# A nanobody against holo-[acyl-carrier-protein] synthase, round by round

Our target was holo-[acyl-carrier-protein] synthase from Spirochaetia, the enzyme that attaches the phosphopantetheine arm to acyl carrier protein. The site lay toward its amino terminus, across several helices and their connecting loops.

The target sequence: MILGLGTDIVENKRIARIFKRHGRHFLERIFTEEEIEYCLSHQDPVPYLAARFAVKEAAVKALNIRERIGLLYRDIEVAGRVYGKKKLRLNGRAGDIAENLGVKHHHLSLTHSDDLSVAVVIFES

The binder, a nanobody of 115 residues, started as: QLQLVESGGGLVQAGGSMRLSCAASRNTDLNYVGWHRQAPGKQRELVAKIIYGAPWNADSVKGRFTISRDNTKNTVYLQMNSLKVEDTAVYYCAAGNFEGRYEYWGQGTQVTVSS

A model of the two together, with the target as the first chain:
Amino acid sequence: MILGLGTDIVENKRIARIFKRHGRHFLERIFTEEEIEYCLSHQDPVPYLAARFAVKEAAVKALNIRERIGLLYRDIEVAGRVYGKKKLRLNGRAGDIAENLGVKHHHLSLTHSDDLSVAVVIFES
Amino acid sequence: QLQLVESGGGLVQAGGSMRLSCAASRNTDLNYVGWHRQAPGKQRELVAKIIYGAPWNADSVKGRFTISRDNTKNTVYLQMNSLKVEDTAVYYCAAGNFEGRYEYWGQGTQVTVSS
Repeated sequence: MILGLGTDIVENKRIARIFKRHGRHFLERIFTEEEIEYCLSHQDPVPYLAARFAVKEAAVKALNIRERIGLLYRDIEVAGRVYGKKKLRLNGRAGDIAENLGVKHHHLSLTHSDDLSVAVVIFES
Repeated sequence: QLQLVESGGGLVQAGGSMRLSCAASRNTDLNYVGWHRQAPGKQRELVAKIIYGAPWNADSVKGRFTISRDNTKNTVYLQMNSLKVEDTAVYYCAAGNFEGRYEYWGQGTQVTVSS
């Protein structure tokens, strides 16, 4: 049974502007070290960062999280190597909410163009 | 025209340390800078980069090399520690734009690590 569905669109330029303004501090607040390493390994990391940000936003929507206090975007992680399936990992408060809802399976799809990044997240029992 | 000048190379014993510098001829954007190296008979490889102050290192040098930027001097540094003979190469500084293309290159500085 589908317990939640979320989608999000992120402008790559928005992420670029925040990254330019805040540097590594922005990255460490939003992304895990594994996510940072993967994104920065690309020649242009911005679309990859934006896509992962979109996954985090989509997951928040799919969990129907209304109160953001104590929510760490780092706790919603896109895991996996360049060549392979991307997987969603949930920790901390996001993980607790998913467990309380009875989430047993996660599905994610993400993509980007030059301008936009899009993510879809589905949680199932 | 942006010109990049590398300095700090030379001969060092294995296990030693060395710091390379990349100075820009103008106060231009050093927000997207990479250090590349080319060993004899090998292709040029990126070993470290810095993007808006966020450093990254290739796996071959992770934990040993540190890239940093001095905004007041238009200079990017590569601190190389625990040097190995296989780090012997010509090291090039390159600068580019947000789209990940390195448009400006220095002439290179030789690093030789002896056993």

All the structures and outcomes here were computed, and none was measured in an experiment. Residues were numbered sequentially along each chain, without an antibody numbering scheme. Each round made substitutions in the best binder so far, the current lead, and was judged against it.

## CDR2 and the surface around target F19

The first round changed Y to G at position 52, and computed binding went down sharply. This CDR2 tyrosine had rested against target F19 and K20, and without it the nanobody could not be placed reliably. Glycine probably cost both the ring's packing surface and some of the loop's stiffness.

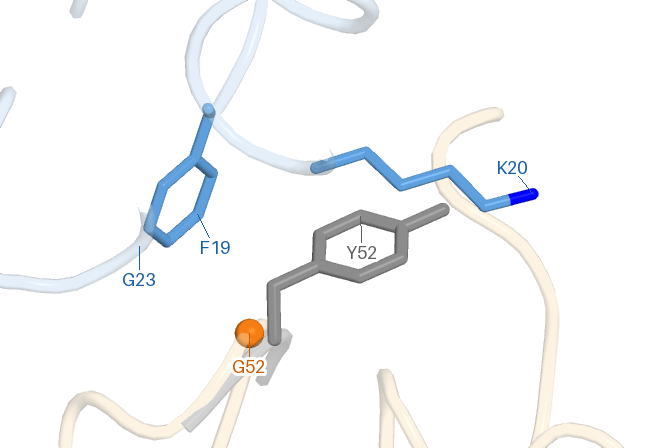
Y to G at position 52, with the old side chain in gray, the new residue in orange, and target F19, K20 and G23 in blue. Each close-up shows one of several predicted models, with close polar atoms joined by dashes; only those that persist from model to model count as bonds in the text.

Next came N to W at position 57, which was predicted to weaken binding. The asparagine had only grazed target E37, yet the tryptophan variant had no dependable pose. So faint a contact did not explain the loss, though the large ring may have been hard for CDR2 to accommodate.

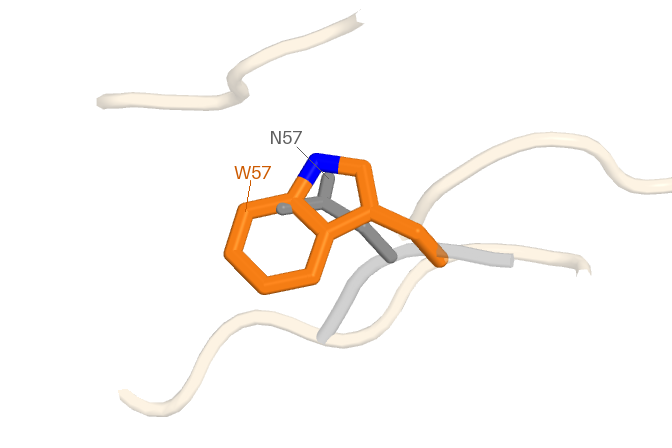
N to W at position 57, with no target residue near enough to draw.

Round three combined I to R at position 51 with F to R at position 98, and was far inferior by the score. Binder I51 had lain against target F19 and P45, and binder F98 against target A16 and V46. With two arginines, the binding geometry became uncertain. Charged groups plausibly suited those nonpolar patches poorly, but their separate effects were unknown.

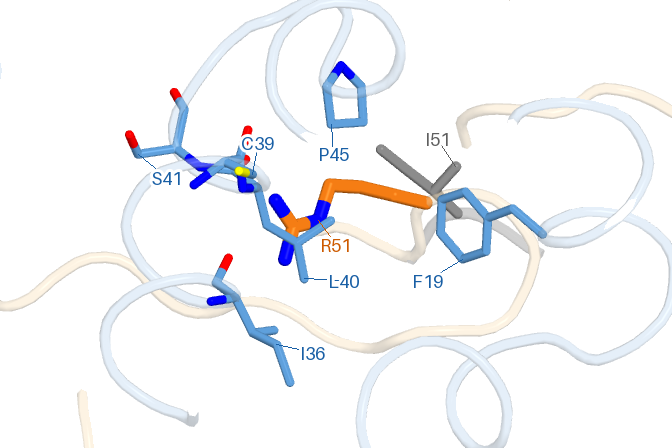
I to R at position 51, overlaid on the earlier pose, near target F19, L40 and P45.

## Along the target from E37 to D44

Changing G to D at position 100, in CDR3, left computed binding about level. The glycine had brushed target Q43, while the aspartate held no lasting contact. Elsewhere, binder K49 gained a hydrogen bond to the backbone of target Q43, and binder Y52 and F98 met target V46 and Q43, respectively. These additions brought no net benefit, so the starting design remained the current lead.

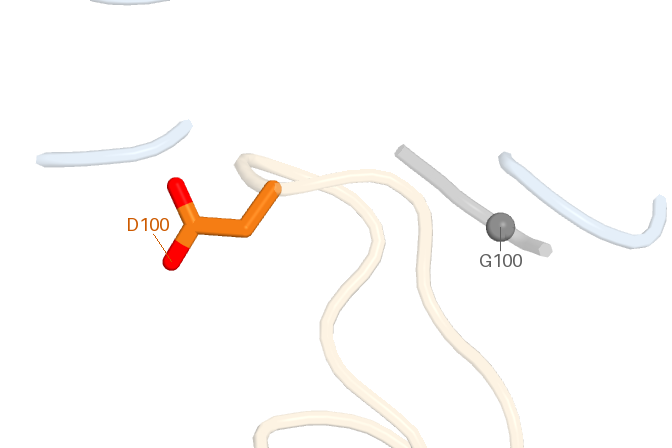
G to D at position 100, with the old binder overlaid on the new pose and no target residue within drawing range.

Round five paired W to Y at position 56 with E to P at position 99, and the modelled interface improved. The tryptophan had hydrogen-bonded to target E37 and covered L40 and S41; tyrosine lost that bond but packed against all three. Proline settled against target D44, which the glutamate had hardly reached. Removing a negative charge beside that aspartate may have helped, as may stiffening CDR3, but neither substitution was tested alone. Both were carried forward.

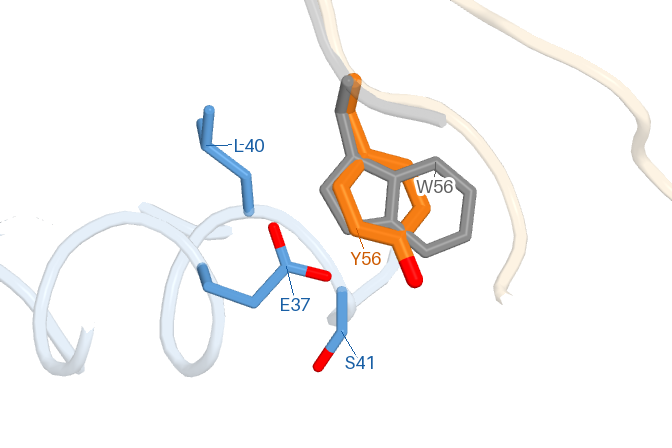
W to Y at position 56, beside target E37, L40 and S41.

A to D at position 54, together with Y to S at position 56, was predicted to be very harmful. The alanine had sat against target F19 and R24, and the tyrosine along E37, L40 and S41. No convincing complex remained. Burying a carboxylate beside a phenylalanine could have been costly even with an arginine nearby, and serine offered little to replace a ring.

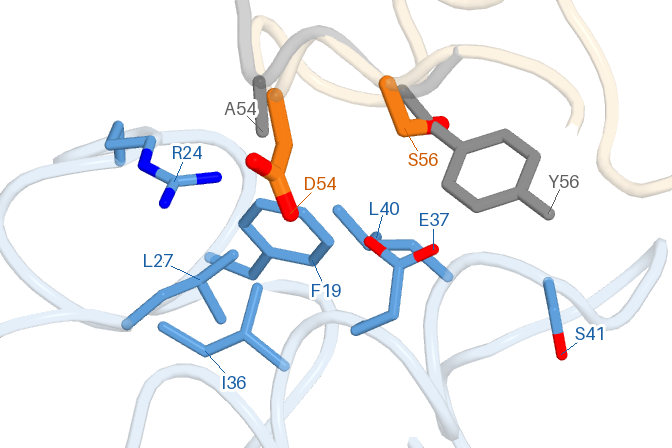
A to D at position 54 and Y to S at position 56, overlaid on the earlier pose, near target F19, R24, E37, L40 and S41.

With N to S at position 31 and Y to T at position 56, computed binding fell steeply. The variant lacked a reliable pose. Because binder N31 had only skimmed target K20, the likelier cause was the loss of the tyrosine's broad contact with target E37, L40 and S41, although the pairing left that unproven.

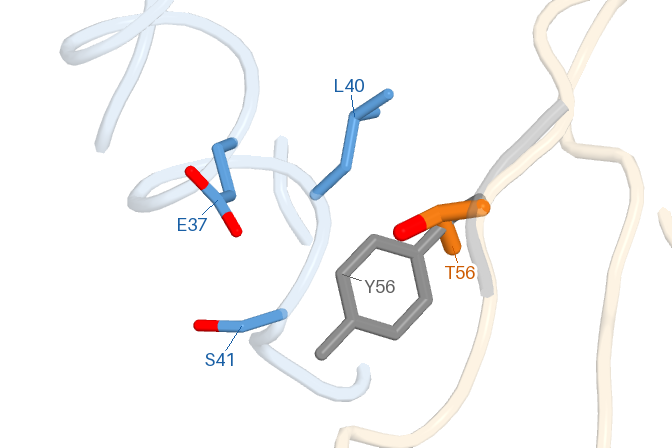
Y to T at position 56, beside target E37, L40 and S41.

## The CDR1 and CDR2 side of the interface

Round eight substituted Y to Q at position 52 and was predicted to weaken binding greatly. In place of a ring lying on target F19 and K20, there was a flexible polar chain and no trustworthy placement. Taken with the glycine result, this suggested that the patch needed a broad, largely nonpolar face.

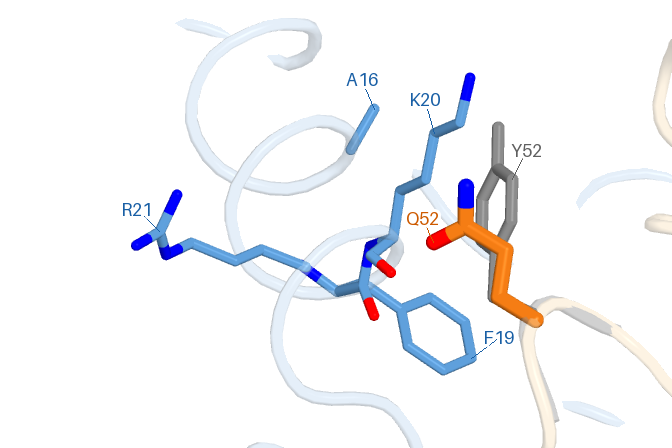
Y to Q at position 52, overlaid on the earlier pose, near target A16, F19, K20 and R21.

After K to Y at position 49, the modelled interface deteriorated badly. The lysine had donated hydrogen bonds to the backbone of target L40 and H42, and the tyrosine variant found no settled pose. A flexible chain ending in an ammonium group can reach neighbouring carbonyl oxygens together, which a rigid phenol probably could not do here.

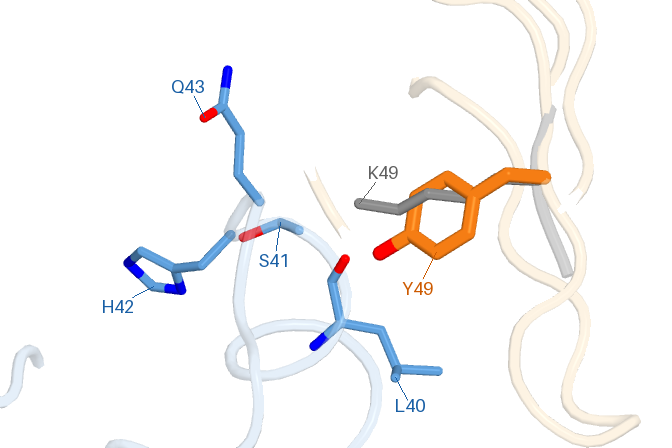
K to Y at position 49, overlaid on the earlier pose, near target L40, S41, H42 and Q43.

Y to L at position 32, in CDR1, was predicted to strengthen binding and joined the current lead. The tyrosine had bonded to the backbone of target Q43 in the starting design, but by now had no persistent contact, and neither did the leucine. Binder G100 gained a backbone-to-backbone hydrogen bond with target Q43, while binder I51 lost touch with target P45. The benefit therefore seemed indirect, perhaps through the seating of CDR3.

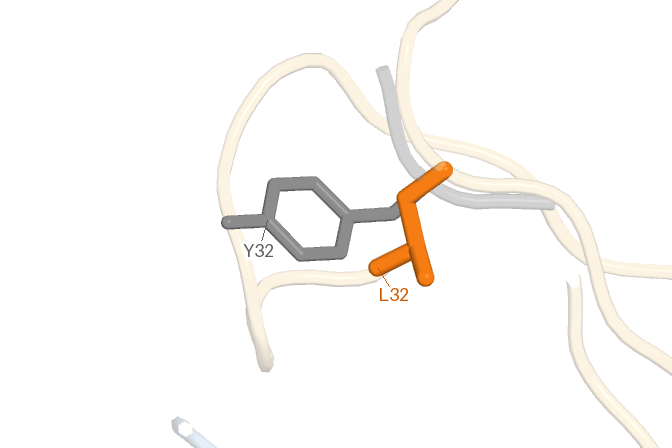
Y to L at position 32, with no target residue close enough to show.

## Across CDR2 and CDR3

Round eleven brought Y to L at position 56 and P to R at position 99, a pair much inferior by the score. The tyrosine had by then been covering target L40 and S41; leucine kept only L40. Arginine retained the proline's contact with target D44 and added salt bridges to D114 and D115. Although binder I51 regained target P45, binder A54 lost target R24, and the bond from binder G100 to target Q43 disappeared. The new charge pairs apparently could not make up for disturbing the existing interface.

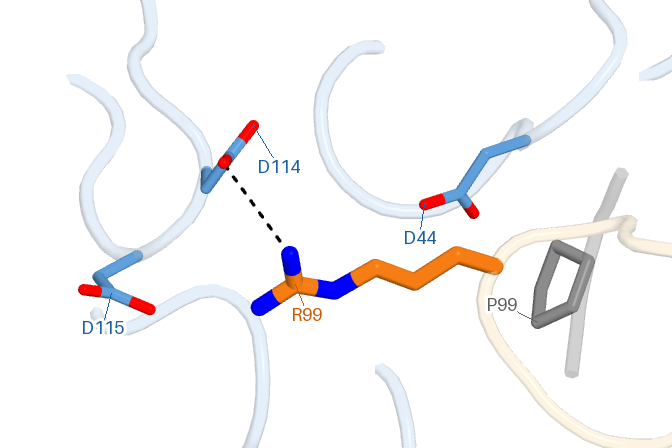
P to R at position 99, with the old binder overlaid on the new pose, near target D44, D114 and D115.

Computed binding went far down with G to Y at position 53 and Y to R at position 56. The glycine had made no regular contact, the tyrosine had lain over target L40 and S41, and the variant could not be positioned with confidence. Either trading the ring for a charge or losing glycine's backbone freedom could have been responsible.

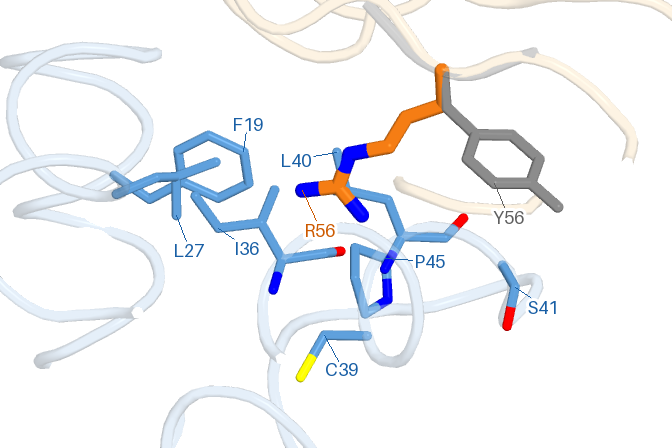
Y to R at position 56, overlaid on the earlier pose, near target F19, L27, L40 and S41.

F to S at position 98 was superior by the score, and this variant became the current lead. The phenylalanine's early packing on target A16 and V46 had already lapsed, and serine made no stable contact either. The only contact change was that binder P99 left target D44, which did not explain the gain. One possibility was that a small polar residue suited the loop better than an unused hydrophobic ring.

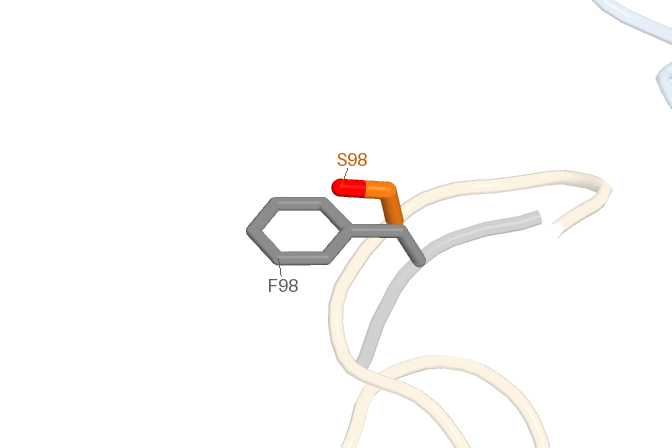
F to S at position 98, with no target residue near enough to appear.

## Beside target K20 and R24

Round fourteen, N to D at position 31, was predicted to be harmless but no real help, and was not kept. A glancing contact with target K20 became a salt bridge, and binder I51 again reached target P45. Exposed charge pairs often gain little over their interactions with water, which may have been the case here.

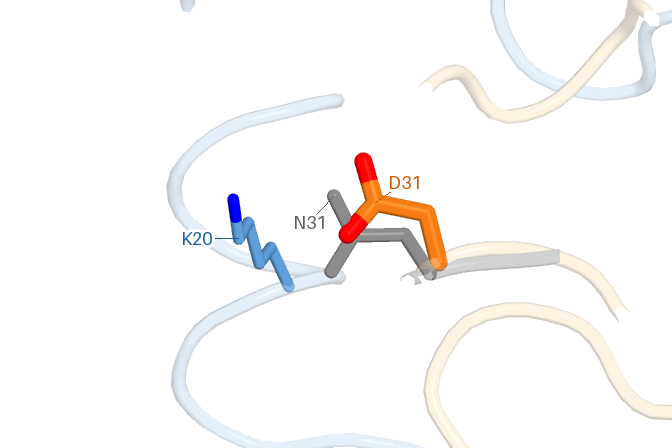
N to D at position 31, beside target K20.

With A to L at position 54, the modelled interface deteriorated. Leucine preserved the alanine's contacts with target F19 and R24 and added L40, while binder I51 picked up target P45. The contacts alone thus gave no reason for the decline. Together with the earlier aspartate variant, it hinted that this spot best fitted a small side chain.

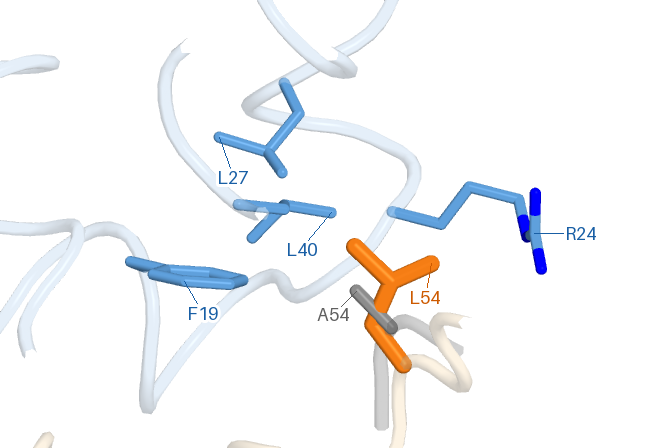
A to L at position 54, among target F19, R24, L27 and L40.

## CDR3 and the target loop at Q43

P to L at position 55, combined with G to Y at position 100, was predicted to weaken binding severely. Leucine, like proline, only brushed target R24 and L40. Tyrosine kept the backbone hydrogen bond to target Q43 and leaned on D44 and V46, but binder P99 lost its own contact with target V46. The ring may have displaced its neighbour, or removing the proline at 55 may have loosened CDR2.

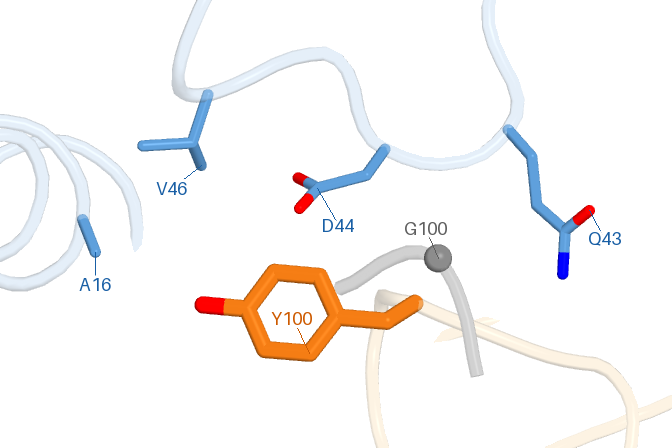
G to Y at position 100, near target A16, Q43, D44 and V46.

G to R at position 100, made alone, sent computed binding down. The backbone bond to target Q43 survived and arginine lay against D44, but binder P99 again lost target V46, and binder I51 shifted from target F19 to P45. A large side chain here seemed to buy its contacts at the expense of others.

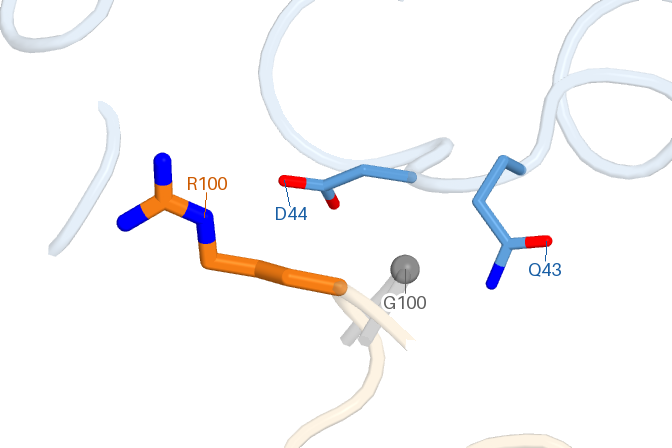
G to R at position 100, beside target Q43 and D44.

## The whole interface

The best design was the one from round thirteen, and its predicted binding was far better than that of the start. It carried Y to L at position 32, W to Y at position 56, F to S at position 98 and E to P at position 99, and its interface was modelled with confidence.

Its sequence: QLQLVESGGGLVQAGGSMRLSCAASRNTDLNLVGWHRQAPGKQRELVAKIIYGAPYNADSVKGRFTISRDNTKNTVYLQMNSLKVEDTAVYYCAAGNSPGRYEYWGQGTQVTVSS

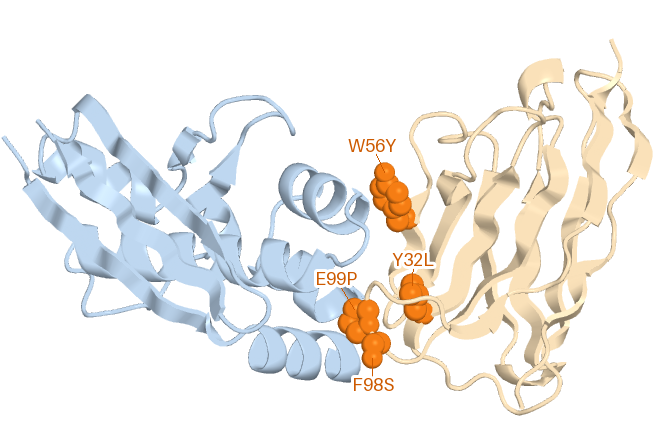
The final complex, with the target in pale blue, the binder in pale orange, and side chains that differ from the start as orange spheres.

So what did this target want from a binder? The predictions favored an interface carried mainly by CDR2. Around target F19, that meant a nonpolar I51, an aromatic Y52 that also covered target K20, and a small A54 beside target R24. Binder K49 supplied hydrogen bonds to the backbone of target L40 and H42, and framework K62, never varied, paired with target E37. An aromatic residue at binder position 56 appeared to suit target L40 and S41, although every substitution there came with a second one.

In CDR3, the predictions favored proline at 99 against target V46, and glycine at 100 with its backbone bonded to target Q43. Aspartate at 100 was tolerated in an earlier design, whereas the variants with bulkier residues lost ground. At binder positions 32 and 98, leucine and serine were preferred to rings that no longer engaged the target.

The changes to avoid, by these predictions, were removing the rings at binder positions 52 and 56, putting a ring in place of K49, enlarging position 54 and, less certainly, placing charge against target F19. Extra contacts, even salt bridges, were not enough by themselves to raise computed binding.